User: Which surface of pimeloyl-[acyl-carrier protein] methyl ester esterase does this 86-residue minibinder cover?

Bacterial target: MSVSVERFGQGPDLVLLHGWGMNGAVWHGIAQQLAAHYRLHLVDLPGFGNSPLREGSDYSLPWLAEQIAIVLPQKCHLLGWSLGGLVASQLALTQPERLHSLITVASSPCFMARDEWPGIAPKVLTGFNQMLAGDFRQTIERFLAIQAMGSEHARDDIRQLRHWLAERPAPQFAALEAGLGLLADVDLRDELLQLSLPWLRVYGRLDSLVPKASIALLDERYPASHSVVLEKASHAPFISHPQQFVEIVRYFVG

Starting binder: MSRLSQAEKDREYEASLAGLQPLAREALEVGVRIRREAGGGASPAFQRRARRLVLNIAAADESQEERDRRELRELRALLREVRRSQ

In silico complex, binder last:
């Protein structure tokens, strides 16, 4: 197993983990600005982009975190988008000595709606699982549309995401399927109470996958973390608001 | 090539803000000044408060202008506090 990483820039190490269905090219819109100040590590998660997934991999969150840990610099700032935020959170819990800070973008310790917890309705994920079994390319396209939903520039954002998806090999079906399972099943809400690292949480106000009500509950649960909500962004604030996103991250990282 | 000092990074950062919304730019500029001028002398609680105000304003758009101006006044008061303690 070899996790592919695109590396460039100089300065403190900043590692970027993409979300479900995508790959490390998704960061190319902000990479030049960041690389002037950081050594960037754009990771392709196993089964996405240039990172092959071997048959028989269990694709659990601990397993993913271990695969990513192999390719991390000794100590870094770690940023995870969406599904990548779960992987980054797992690393922060199990190997905090490897991190200077945690940044989660449009992510949640528990994506699935549950009793008294707002989130993705179970029917939505069931729908994606059903579509995935039939036509995984159409499923990815629908997921791209949901990521941009509500944004003023949704069509441009979708076009940009589609472009970056095409820059690398198509996702493997096993990784797409297992990744939806992680979004449905993972709950780190209790575990993250033990997190002592500096933690920035970035959201788009219009994001339907991490609703505003979840953000308020997360603010209450993790008062030592910093939360930032971009009022006109949806699920990909680094695409719709690249300069604002970059400068917020630079301020936080230092 | 050697890495930039924190002071050099702060000055470059301030220059990079020119294209942002005015209140976001001001908040980030003041936040960088607080960090630079306080150095290691400000308490962790003070630093967390300043950072929270900066990040709130930096994320805002024109629809939240009244809140952002109030929080910017609070942020500028923290900068004055740092300067008085020197």
């Amino acid at each position: 197993m070899s996790v592919s990483v695109e590396r460039f820039g100089q300065g403190p190490d900043l590692v970027l983990l993409h979300g479900w269905g995508m790959n490390g090219a998704v960061w190319h819109g902000i990479a030049q600005q960041l690389a002037a100040h950081y050594r960037l590590h754009l990771v392709d998660l196993p089964g996405f982009g240039n990172s092959p997934l071997r048959e028989g991999s269990d694709y659990s969150l601990p397993w993913l975190a271990e695969q990513i840990a192999i390719v991390l610099p000794q100590k870094c700032h770690l940023l995870g988008w969406s599904l990548g935020g779960l992987v980054a959170s797992q690393l922060a819990l199990t190997q905090p000595e490897r991190l200077h800070s945690l940044i989660t973008v449009a992510s949640s310790p528990c994506f699935m709606a549950r009793d008294e917890w707002p989130g993705i309705a179970p029917k939505v994920l069931t729908g994606f699982n059903q579509m995935l079994a039939g036509d995984f390319r159409q499923t990815i396209e629908r997921f791209l549309a949901i990521q941009a939903m509500g944004s003023e520039h949704a069509r441009d954002d979708i076009r940009q995401l589609r472009h970056w998806l095409a820059e690398r090999p198509a996702p493997q079906f096993a990784a797409l399927e297992a990744g939806l399972g992680l979004l449905a099943d993972v709950d780190l809400r209790d575990e993250l109470l033990q997190l002592s690292l500096p933690w920035l949480r970035v959201y788009g106000r219009l994001d339907s996958l991490v609703p505003k009500a979840s953000i308020a509950l997360l603010d209450e649960r993790y008062p030592a973390s910093h939360s930032v909500v971009l009022e006109k962004a949806s699920h990909a604030p680094f695409i719709s608001h690249p300069q604002q996103f970059v400068e917020i991250v630079r301020y936080f990282v230092g | 090539m050697s890495r930039l000092s924190q002071a050099e990074k702060d000055r470059e950062y301030e220059a990079s803000l020119a294209g942002l919304q005015p209140l976001a730019r001001e908040a980030l500029e003041v936040g960088v000044r607080i960090r630079r001028e306080a150095g290691g002398g400000a308490s962790p609680a003070f630093q967390r408060r300043a950072r929270r105000l900066v990040l709130n304003i930096a994320a805002a758009d024109e629809s939240q202008e009244e809140r952002d101006r109030r929080e910017l006044r609070e942020l500028r008061a923290l900068l004055r506090e740092v300067r008085r303690s020197q």

Expert: It covers the target helix bearing Q243, Q244, E247, I248, R250, Y251 and F252, the neighboring strand with H226 and V228, and a loop with E231 and K232. All structures and binding outcomes here are computed, not measured.

User: Determine whether binding rises after mutating the binder from R to K at position 51.

Expert: Yes, predicted binding rises, and this mutant becomes the incumbent, the base for further mutations. In helix 3, arginine hydrogen-bonds to target H226 and lies against Y251 and F252. Lysine touches just H226 and Y251, without that bond, so the contacts don't explain the gain.

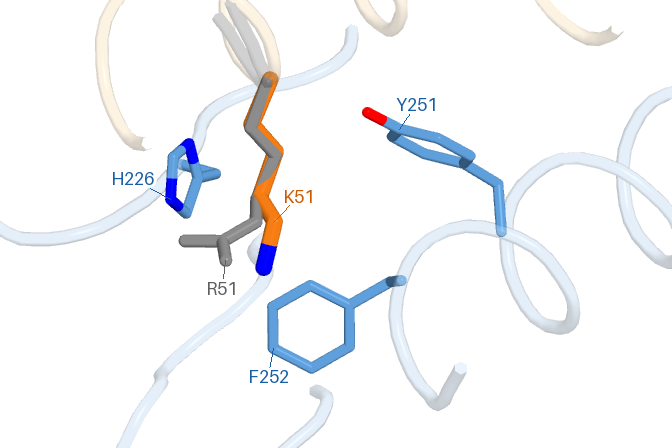
R to K at position 51, old side chain gray and new orange, with target H226, Y251 and F252 in blue. These views use one predicted model apiece and draw its polar contacts as dashes; a bond that most other predictions lack is treated as absent in the text.

User: Would N to Q at position 56 make it bind any differently from the incumbent?

Expert: Yes, far more weakly, by prediction. Either amide on helix 3 only grazes target S227, leaving the drop unexplained.

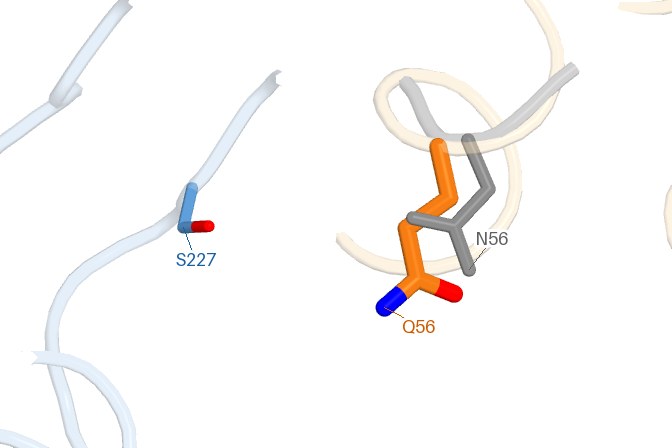
N to Q at position 56, beside target S227.

User: I'm curious whether the target is held more firmly with S to R at position 16, L to Q at 17, K to Y at 51 and A to V at 58.

Expert: No, about as firmly in the prediction, so the incumbent stays. In helix 1, position 16 trades hydrogen bonds with target Q243 and R250 for contact with H153 and a salt bridge to D157, while position 17 moves from target E247 to P242. The new tyrosine adds target F252, and the valine adds I248. Gains and losses may cancel.

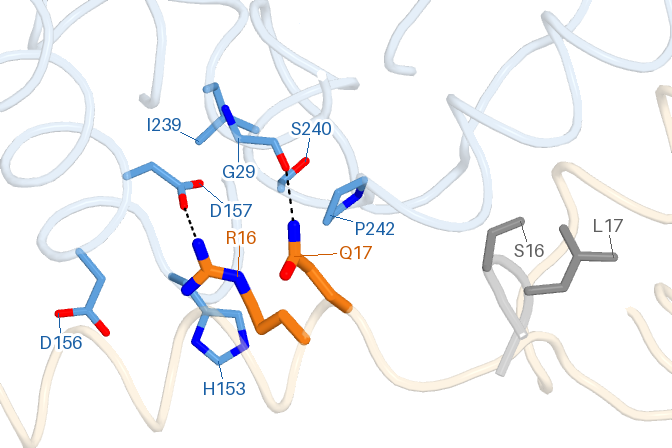
S to R at position 16 and L to Q at 17 near target H153, D157 and P242, with the old binder overlaid on the new pose.

User: Is binding better after Q to S at position 21, or not?

Expert: Not better; it's predicted to be far worse. Neither loop residue holds the target steadily, but binder S16 loses its backbone bond to target Q243, and binder L17 leaves target E247. The loop may help position helix 1.

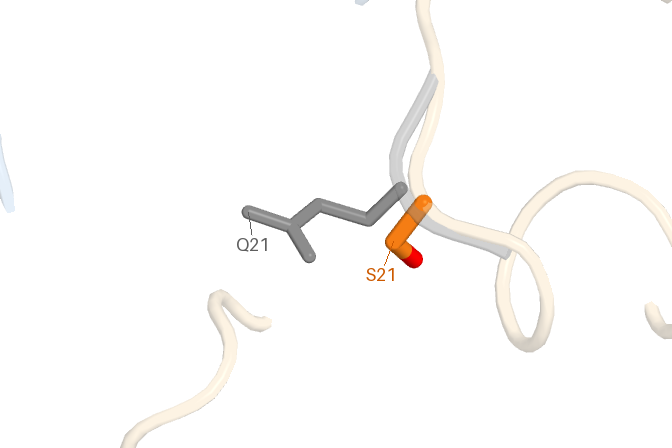
Q to S at position 21, with no target residue close enough to draw.

User: Assuming a mutant were built with E to M at position 12, L to K at 20, N to D at 56 and E to D at 62, would it beat the incumbent?

Expert: Probably not; it's expected to fall far short. Binder K20 forms a salt bridge with target E247 but gives up leucine's packing against Q243 and Q244. The shorter acid at 62 loses the salt bridge to target K232. Positions 12 and 56 have little contact either way, and no single mutation can be blamed.

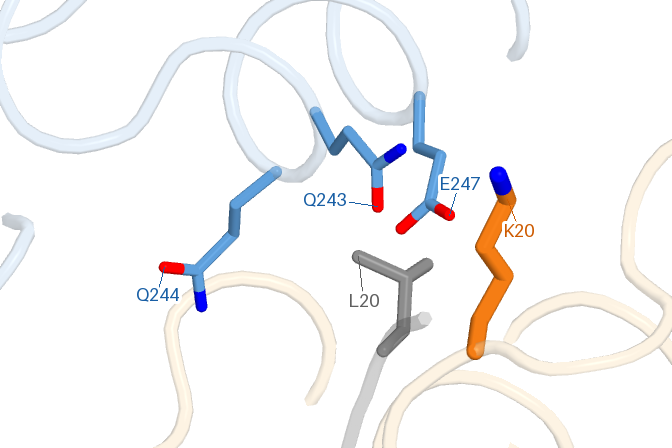
L to K at position 20, with target Q243, Q244 and E247.

User: Determine whether binding rises after Y to W at position 13, D to Q at 61, E to Q at 62 and Q to K at 64.

Expert: No, computed binding falls steeply. Binder W13 adds a hydrogen bond to target E247, and binder K64 settles against target E231. However, neutralizing loop positions 61 and 62 removes their salt bridges to target K232, which plausibly outweighs those additions.

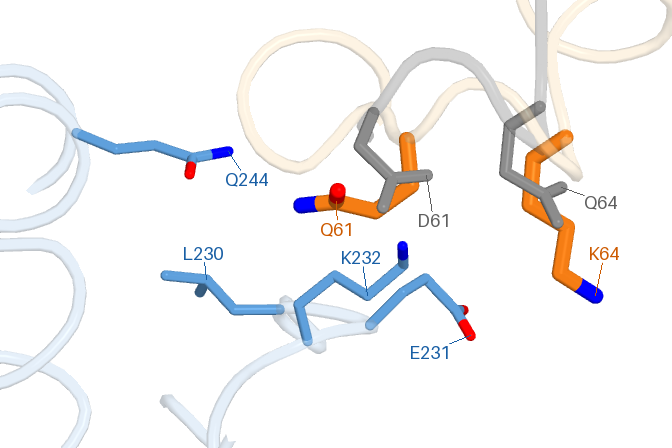
D to Q at position 61 and Q to K at 64, near target E231 and K232.

User: Would L to W at position 28 change how well it binds?

Expert: Yes, modelled binding is much weaker. This helix 2 leucine rests on target Y251, and tryptophan also reaches E247 and R250. Meanwhile, binder S16, L17 and L20 lose contacts with that same target helix, suggesting that the large ring displaces its neighbors.

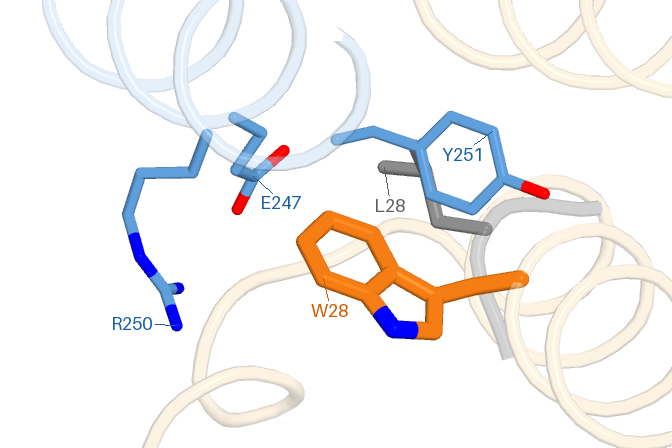
L to W at position 28, with target E247, R250 and Y251.

User: I wonder whether V to W at position 54 gives a firmer hold.

Expert: No, the predicted hold is far less firm. The helix 3 valine sits against target Y251, whereas the mutant has no reliable placement. There is probably too little room for tryptophan.

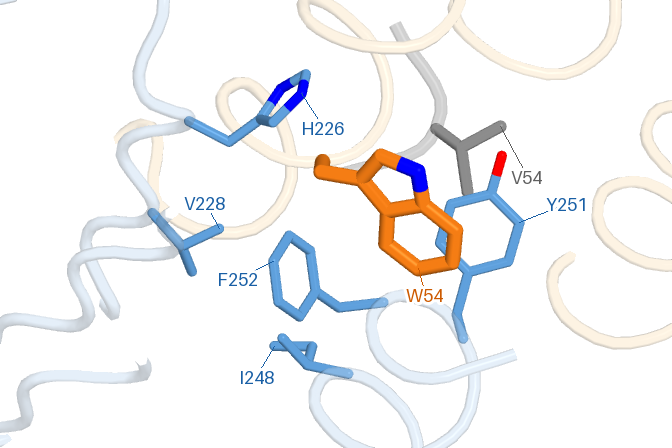
V to W at position 54, overlaid on the earlier pose near target I248, Y251 and F252.

User: Is binding better or not after R to D at position 35, R to Q at 48, D to K at 61 and E to Q at 62?

Expert: It's computed to be far worse. Binder R35 lies along target Y251 and hydrogen-bonds to its backbone, while the short aspartate hardly reaches it. The loop's salt bridges to target K232 also vanish. New hydrogen bonds from binder Q48 to target H226 and the A224 backbone apparently cannot compensate.

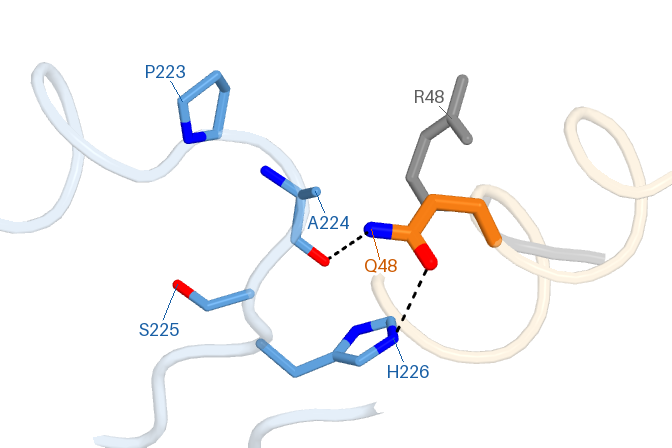
R to Q at position 48, near target A224 and H226.

User: If built, would the mutant with A to Y at position 59 beat the incumbent?

Expert: Probably not; the prediction puts it far behind. Alanine's backbone hydrogen-bonds to target Q244 at the end of helix 3. Tyrosine yields no trustworthy pose, perhaps because its ring prevents so close an approach.

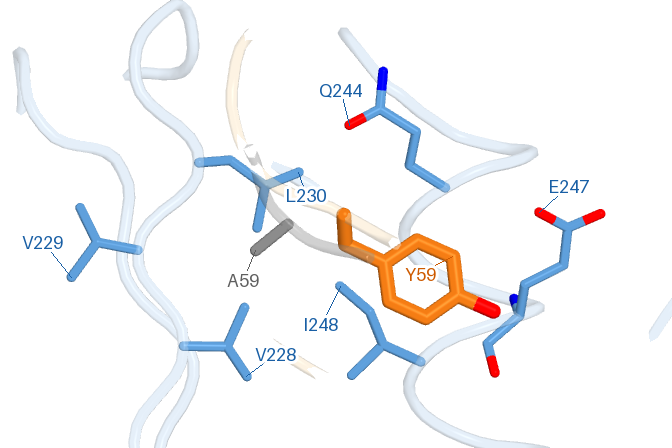
A to Y at position 59, near target V228, L230 and Q244.

User: Determine whether binding rises after L to Q at position 55.

Expert: No, predicted binding drops sharply. Leucine reaches from helix 3 to target H226, V228 and Y251; with glutamine, the binding arrangement is uncertain. A polar amide likely suits this largely hydrophobic patch poorly, since burying it sacrifices hydrogen bonds to water.

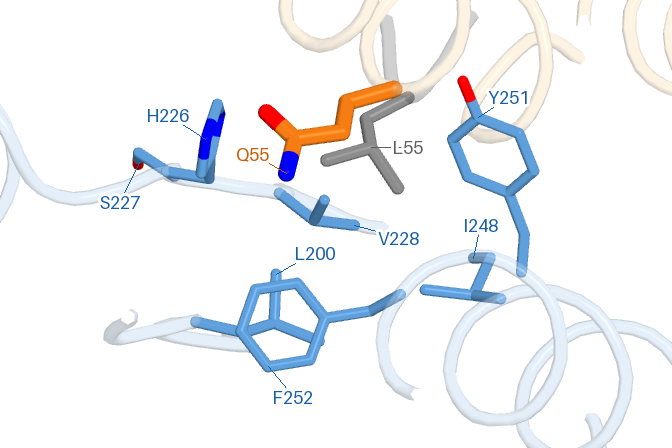
L to Q at position 55, overlaid on the earlier pose near target H226, V228 and Y251.

User: Would binding differ with L to I at position 17, L to F at 28, R to K at 35 and R to E at 52?

Expert: Yes, it's expected to be far weaker. In the incumbent, binder L17 meets target E247, binder L28 and R35 meet target Y251, and binder R52 brushes target H226. The mutant cannot be placed with confidence. Disturbed packing around the tyrosine is one possible cause, but these mutations aren't separated.

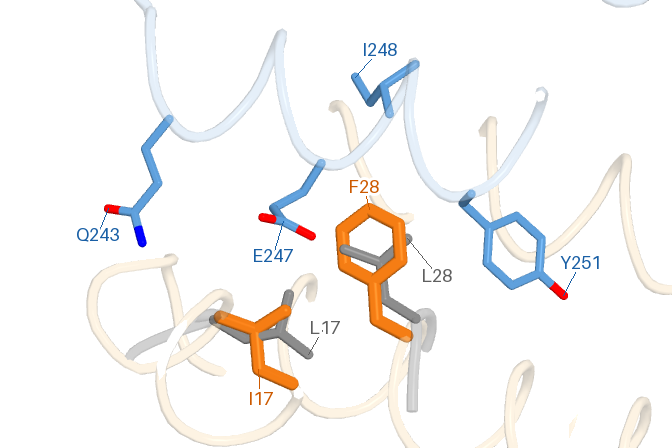
L to F at position 28 and L to I at 17, near target E247 and Y251.

User: I'm curious whether A to M at position 50 holds the target more firmly.

Expert: No, far less firmly in the model. Both helix 3 residues only skim target Y251. Binder K51 loses its contact with that ring although new contacts form elsewhere, so methionine may disrupt the fit indirectly.

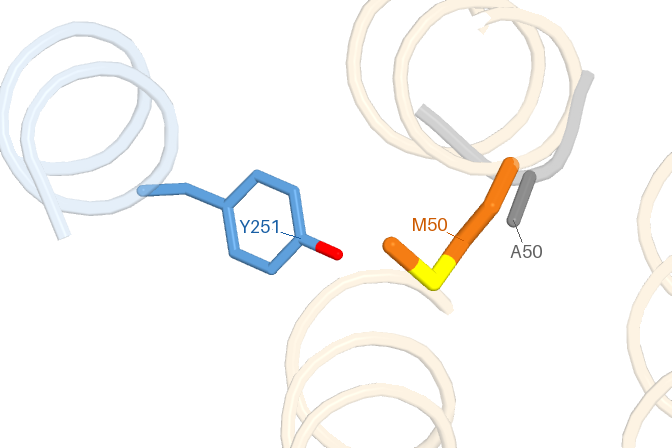
A to M at position 50, beside target Y251.

User: Is binding better after E to L at position 62, or not?

Expert: Not better; the prediction is far worse. Glutamate pairs with target K232, while uncharged leaine finds no lasting contact. No other contacts change, which points to this salt bridge as important.

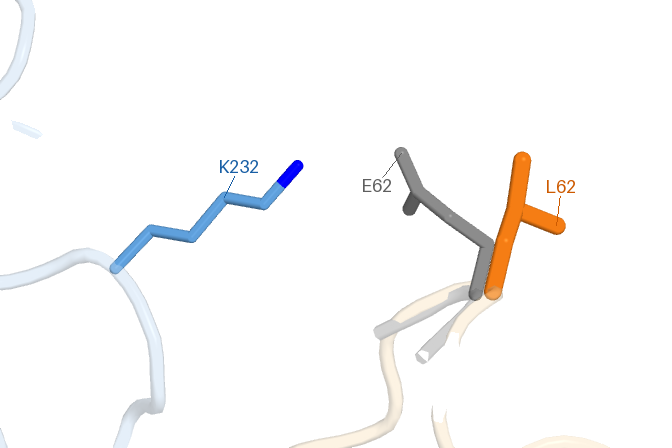
E to L at position 62, with target K232.

User: Assuming E to K at position 12 were built, would it outdo the incumbent?

Expert: Most likely, yes. It's predicted to bind better and becomes the incumbent. The helix 1 glutamate only grazes target H37, and lysine has no steady partner. Longer-range charge effects could contribute, but direct contacts offer no explanation.

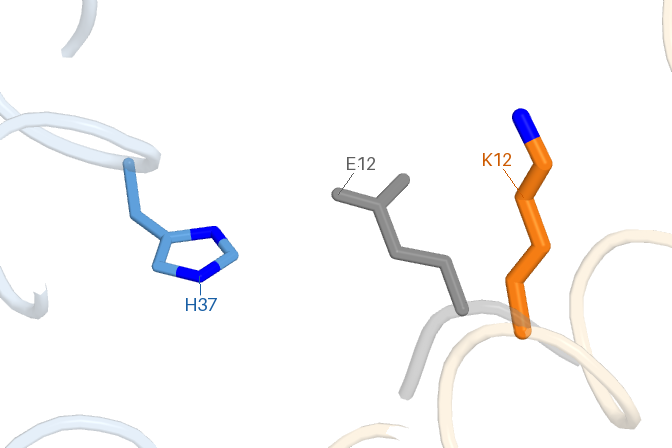
E to K at position 12, near target H37.

User: Determine whether binding rises after A to Y at position 58.

Expert: No, modelled binding falls a long way. This helix 3 alanine bonds through its backbone to target Q244, and the mutant has no dependable pose. Valine keeps that bond in the earlier combined mutant, so modest growth may fit where an aromatic ring doesn't.

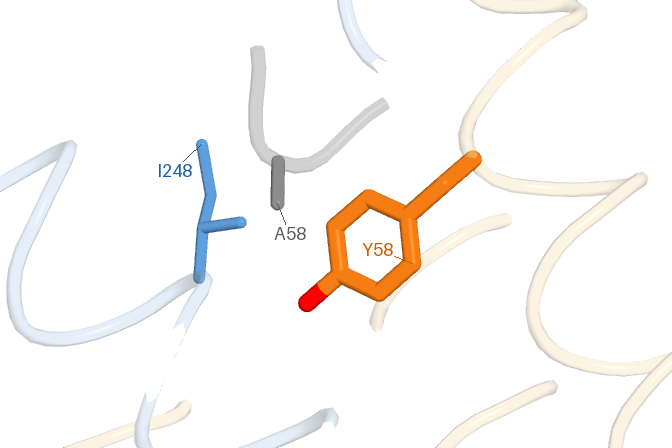
A to Y at position 58, overlaid on the earlier pose beside target I248.

User: Would it bind any differently with Q to E at position 47, A to V at 50, A to G at 60 and Q to T at 64?

Expert: Yes, more strongly by prediction, and all four are kept. In the loop, binder G60 gains a backbone hydrogen bond to target Q244, perhaps through glycine's flexibility, and binder T64 keeps the contact with target E231. In helix 3, position 47 still lacks a steady partner, while the valine just brushes target Y251. Binder A59 gains target V228, whereas binder D61 loses target E231 and its salt bridge to K232. No mutation can be credited alone.

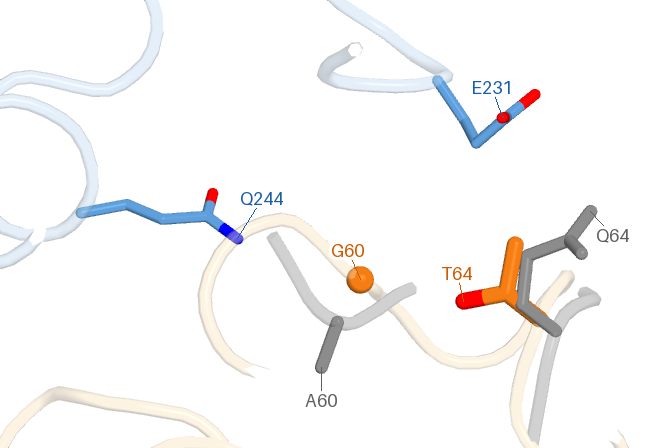
Q to T at position 64 and A to G at 60, with target E231 and Q244.

User: Which design is best overall, and what does this target want?

Expert: The best is this latest incumbent, predicted to bind far better than the start: MSRLSQAEKDRKYEASLAGLQPLAREALEVGVRIRREAGGGASPAFERRVKRLVLNIAAGDESTEERDRRELRELRALLREVRRSQ

It carries E to K at position 12, Q to E at 47, A to V at 50, R to K at 51, A to G at 60 and Q to T at 64.

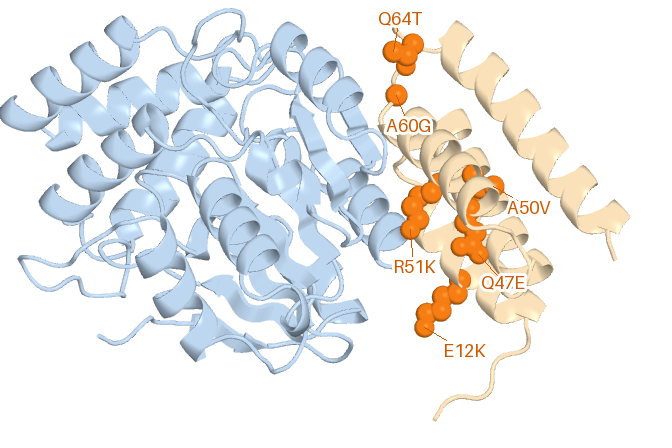
The final complex, target pale blue and binder pale orange, with mutated side chains as orange spheres.

The predictions favor surrounding target Y251 with the binder's aliphatic L28, V32, V54 and L55, flanked by the long, basic R35 and K51, which also hydrogen-bond to the target backbone. They favor small residues at binder positions 58 to 60, whose backbones bond to target Q244, and glutamate at 62 to pair with target K232. Binder S16, L17 and L20 cover target Q243 and E247. Away from steady contact, the predictions prefer lysine at 12, glutamine at 21 and asparagine at 56.

They disfavor large aromatics at 28, 54, 58 and 59, methionine at 50, a polar amide at 55, and losing the salt bridge at 62, even when other contacts are gained.